Shaping a nanobody against a bacterial mRNA interferase

Our target is a bacterial mRNA interferase: MQCRRGEIWLVNLDPTIGAEIRKTRPAVIVSSDAIGKLPIRLIAPITDWKPYFSGNLWHIQIEPNRINGLSKVSAIDTLQIRGIDTKRLVRKLGKVSDELMRKTTQAIALVIDYEEERGR

Our starting nanobody, numbered sequentially along its chain, is: QVQLQESGGGLVQAGGSLRLSCAASGRIRRNYIMGWFRQAPGKEREFVAAILLYLGNTYDADSVKGRFAISRDNAKNTVYLQMNSLKPEDTAVYYCAAGRALRLDEEPDDTAYWGQGTQVTVSS

All structures and binding outcomes here are computed, and none is measured.

We begin with Y54I+Y59S+L104F. In the binder's CDR2, Y54 rests on target Q106 and Y59 on target S54 and G55. In CDR3, L104 lies against target G55 and L57, with a backbone hydrogen bond to G55. This candidate ranks about level with the start, which remains our template, the best design so far. I54 only grazes Q106 and S59 loses steady contact, while F104 keeps the backbone bond and the L57 contact. Either these trimmed contacts matter little or the swaps offset each other.

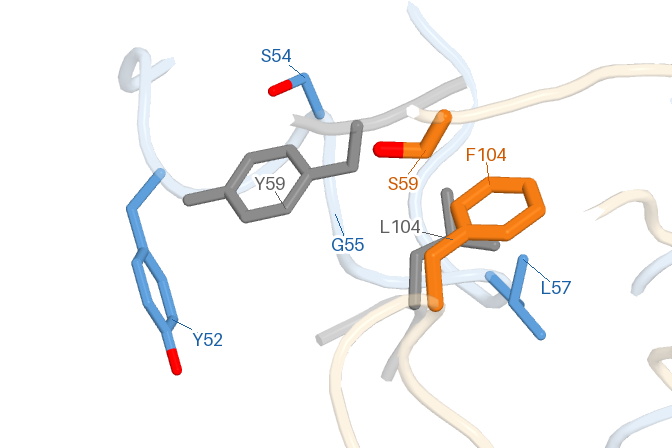
L104F and Y59S near target Y52, S54, G55 and L57, with old side chains gray, new ones orange and target residues blue. In every panel, a dashed line is a polar contact in that particular model; the description keeps to bonds found in a majority of the models.

Next comes L52D, at a CDR2 leucine that touches target L57 and L110. Computed binding goes up, and this becomes the template. The aspartate keeps only the L57 contact, and binder N31 also leaves L110. The contacts don't explain the gain, but this position apparently does not need a large hydrophobic side chain.

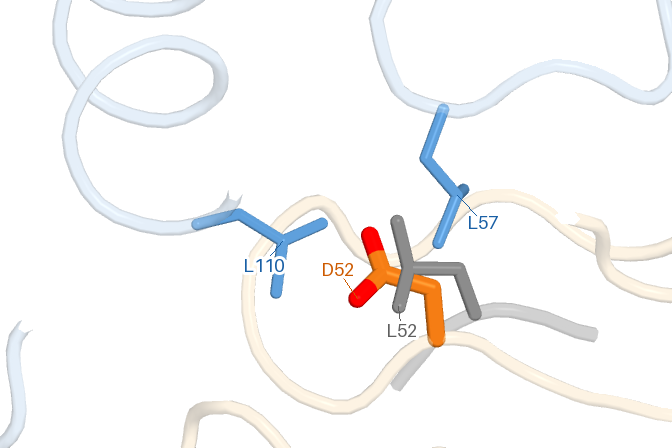
L52D beside target L57 and L110.

Nearby, L55M replaces a leucine that leans on target Q106. The swap is predicted to improve binding, so we keep it. Methionine touches target L57, A107 and L110 as well as Q106. Its longer, unbranched side chain probably reaches into a largely hydrophobic patch that leucine fits less well.

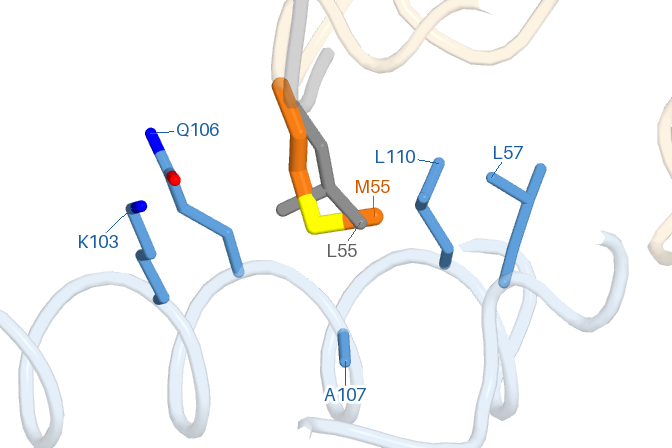
L55M among target L57, K103, Q106, A107 and L110.

In CDR1, R30K changes an arginine that just brushes target E116. The ranking hardly moves, and the template stands. Lysine makes no lasting contact, suggesting that neither long cation contributes much here.

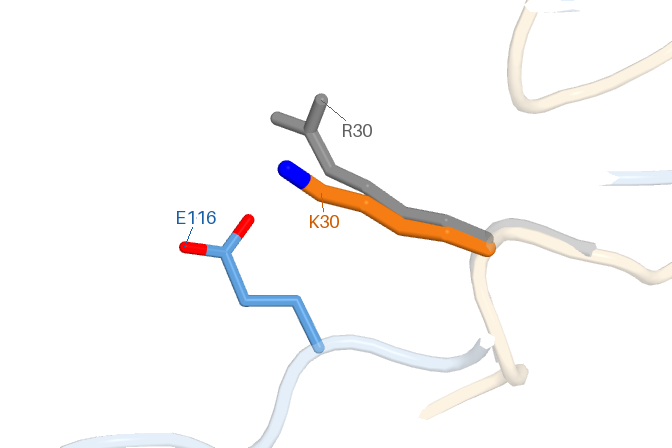
R30K beside target E116.

M55N swaps the methionine lying across target L57, Q106, A107 and L110. The candidate ranks far worse and is set aside. The prediction no longer places the binder with confidence. A short, polar amide is probably a poor substitute for methionine on this greasy surface.

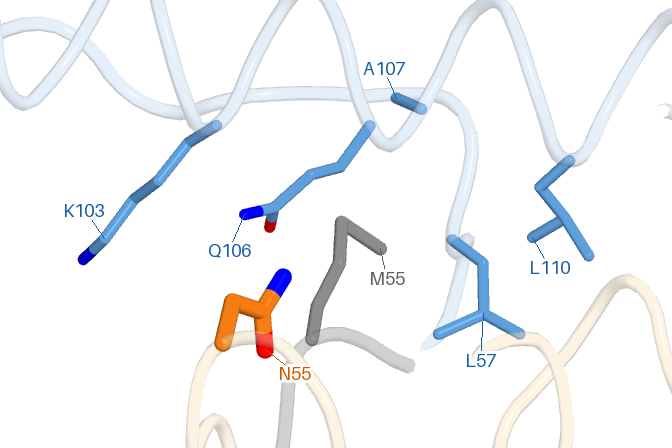
M55N with target L57, K103, Q106, A107 and L110.

Now take I33V+E106L. Binder I33, in CDR1, touches target L57, while E106, in CDR3, has no steady partner. The pair comes out ahead in the prediction and joins the template. V33 barely reaches L57, and L106 stays off the target. Elsewhere, binder N57 meets target L57, and binder R103 gains target W58 while losing contacts with target Y52 and G55. The benefit may be indirect, through how the loops settle, and we cannot assign it to either swap.

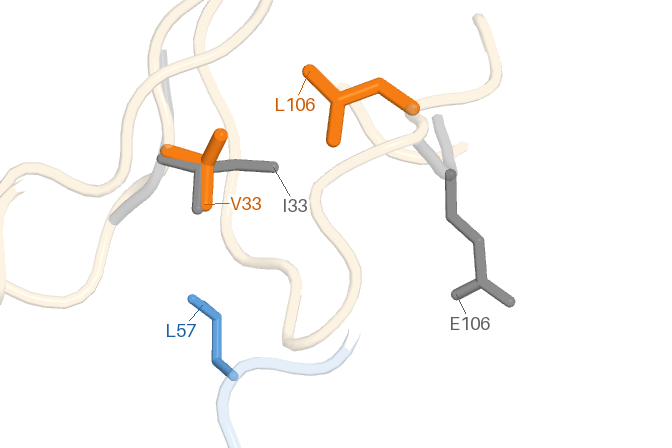
I33V and E106L, with target L57.

R30S+D52S+Y54L spans two loops. In the template, R30 skims target E115, D52 touches target L57, and Y54 covers target Q106 and L110. The predicted effect is positive, and all three carry forward. S52 and L54 keep their predecessors' partners, while S30 hydrogen-bonds to the backbone of target E116, including through its own backbone. Binder I28 and L53 pick up target R118, and M55 gains a backbone hydrogen bond to target K103. A closer fit to the target's C-terminal tail may help, though no swap is isolated.

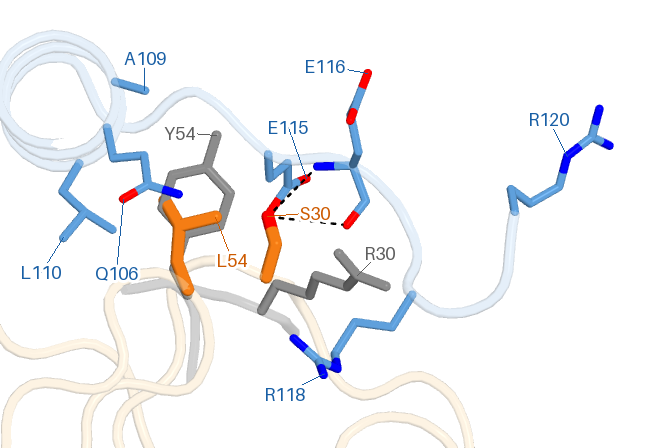
Y54L and R30S with target Q106, A109, L110, E115, E116, R118 and R120.

Within CDR3 we have R100K+A101S+T111V. R100 forms a salt bridge with target D113, A101 grazes target L57, and T111 has no stable contact. Computed binding is essentially unchanged, so we keep the template. Lysine preserves the salt bridge, and the other two positions stay peripheral, so a positive charge at 100 may be enough. S30 loses its bonds to target E116 without a net penalty.

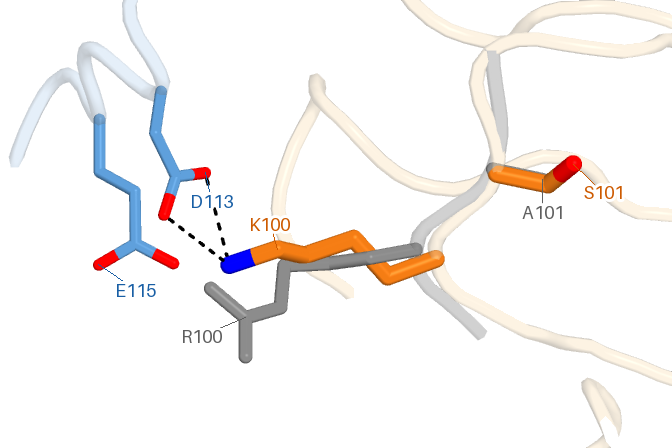
R100K and A101S near target D113 and E115.

L104I alters the leucine that rests on target L57 and bonds through its backbone to target G55. This one ranks worse and is dropped. Isoleucine keeps the bond and touches both residues, but binder I28, S30 and L53 lose contacts with the tail. The local contacts offer no clear explanation. Perhaps branching right next to the backbone suits this loop poorly.

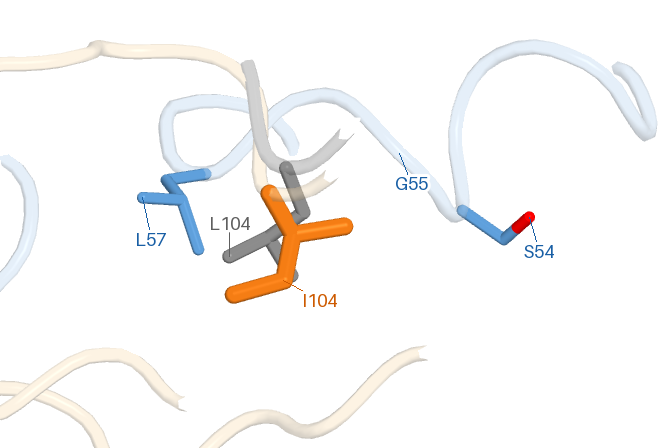
L104I against target S54, G55 and L57.

G99A adds a methyl group at a CDR3 position with no steady target contact. The predicted effect is neutral, and the template holds. Alanine makes no contact either. I28 and S30 again lose their tail contacts, so losing those alone need not hurt the prediction.

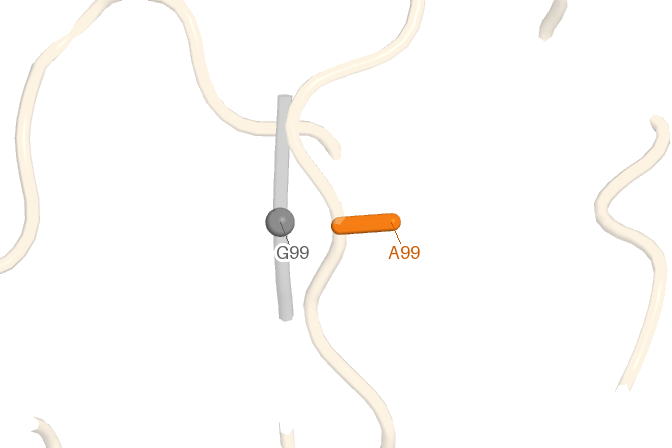
G99A, with no target residue close enough to draw.

In N57S+T111V, binder N57, in CDR2, starts against target L57, and T111 starts without a partner. The candidate comes out even, leaving the template in place. Serine only brushes L57 and valine finds no partner, suggesting that neither position carries much of the interface.

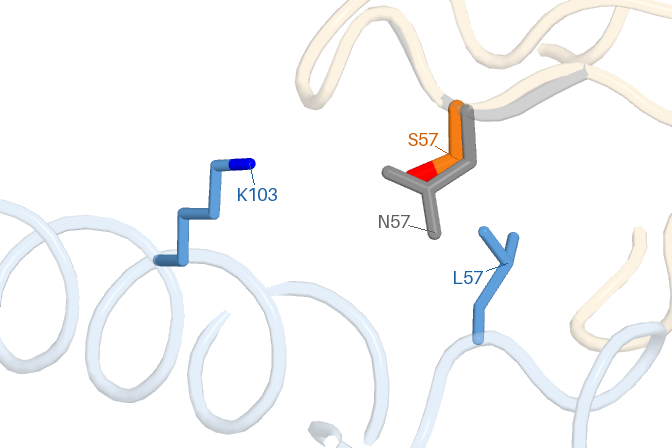
N57S near target L57 and K103.

R29Y+N57S+L104W reaches all three loops. R29 lies on target E115 and forms a salt bridge with it, N57 touches target L57, and L104 has its L57 contact and backbone bond to target G55. Computed binding rises, giving us a new template. Y29 lies along target E115 and E117, S57 loses contact, and W104 covers G55 and L57 while keeping the bond. Binder Y59 gains a hydrogen bond to target S54. Since N57S made no difference alongside T111V, the broad aromatic rings are the likelier contributors, but we cannot separate them.

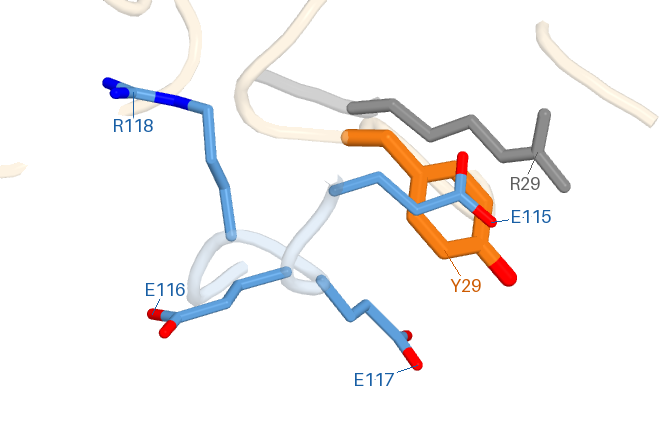
R29Y along target E115, E116, E117 and R118.

Consider G26D+R100H. G26, in CDR1, barely meets target R120, and R100 now forms its salt bridge with target E115. The candidate falls far behind in the prediction and is not kept. D26 has no steady contact, H100 makes a hydrogen bond to target D113 in place of the bridge, and I28 and L53 lose contacts with target R118. Histidine is mostly neutral, and aspartate adds negative charge near an acid-rich tail, so either could be costly.

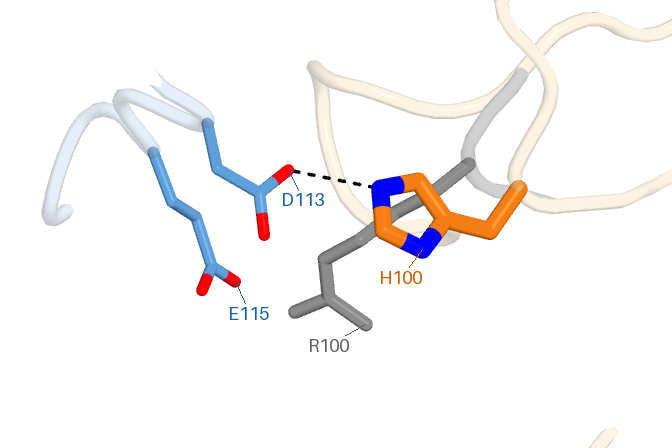
R100H near target D113 and E115.

With R27I+M55L, we change a CDR1 arginine that pairs with target E117 but sits near the like-charged R120, and the methionine resting on target K103, Q106 and L110. Computed binding drops sharply, and the template stays. I27 loses the salt bridge and barely reaches target R118, L55 no longer touches K103, and binder L54 lets go of Q106. This fits the earlier preference for methionine over leucine, although the lost charge may also contribute.

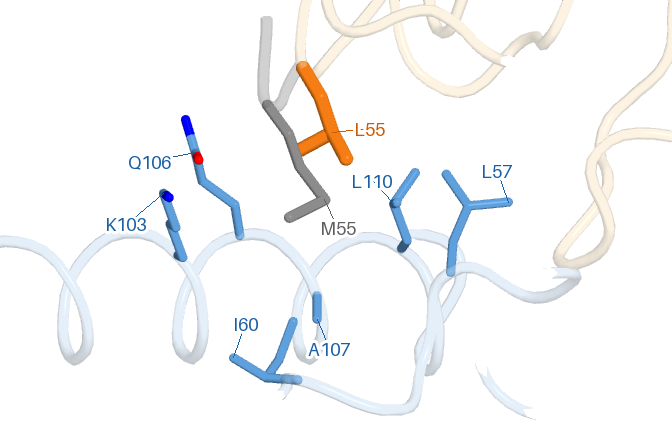
M55L among target L57, I60, K103, Q106, A107 and L110.

Then there is Y29D+L102F+R103F. Y29 lies on target E115 and E117. In CDR3, L102 nestles against target W58, L110 and V111 with a backbone bond to target L57, and R103 hydrogen-bonds to target N56. The swaps are predicted to impair binding severely, so we discard them. No reliable binding arrangement emerges. Aspartate may be repelled by the glutamates, F102 may crowd its site, and F103 lacks a hydrogen-bonding side chain, but their shares are unknown.

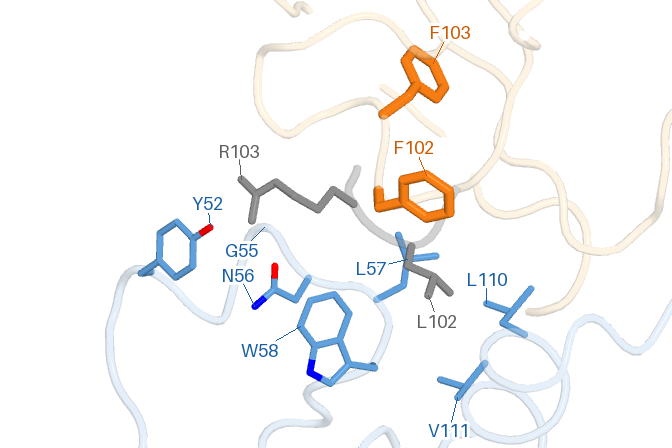
L102F and R103F drawn on the template's pose, with target Y52, G55, N56, L57, W58, L110 and V111.

L53Y enlarges a CDR2 leucine that sits against target R118. The predicted effect is negative, and the leucine stays. Tyrosine still touches R118, but binder M55 loses target K103 and Y59 loses its hydrogen bond to target S54. The larger ring may nudge the rest of CDR2 out of position.

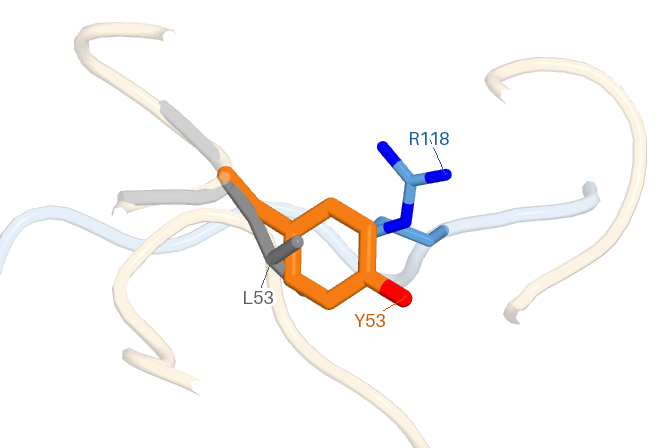
L53Y beside target R118.

The best design overall is therefore the template formed by R29Y+N57S+L104W. It ranks far better than the start and has a confidently predicted interface.

Its sequence is: QVQLQESGGGLVQAGGSLRLSCAASGRIYSNYVMGWFRQAPGKEREFVAAISLLMGSTYDADSVKGRFAISRDNAKNTVYLQMNSLKPEDTAVYYCAAGRALRWDLEPDDTAYWGQGTQVTVSS

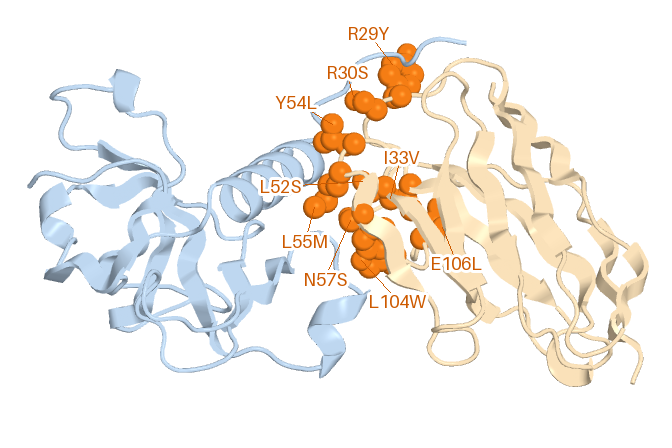
The final complex, with the target pale blue, the binder pale orange and side chains that differ from the start as orange spheres.

So what does this target want? The predictions favor hydrophobic cover around target L57, Q106 and L110. Methionine at binder position 55 has the clearest support, with L54 and L102 alongside it, while position 52 does well with a small polar residue. In CDR3, they favor keeping the backbone bonds from 102 and 104 to target L57 and G55, a hydrogen-bond donor at 103, and leucine or an aromatic residue at 104.

Along the target's acid-rich tail, the predictions favor R27, arginine or lysine at 100, Y29 and S30, although that evidence comes from combined swaps. They disfavor asparagine at 55, isoleucine at 104 and tyrosine at 53. Less certainly, they also argue against adding acids to CDR1, removing the positive charges that meet the tail, or putting phenylalanines at 102 and 103.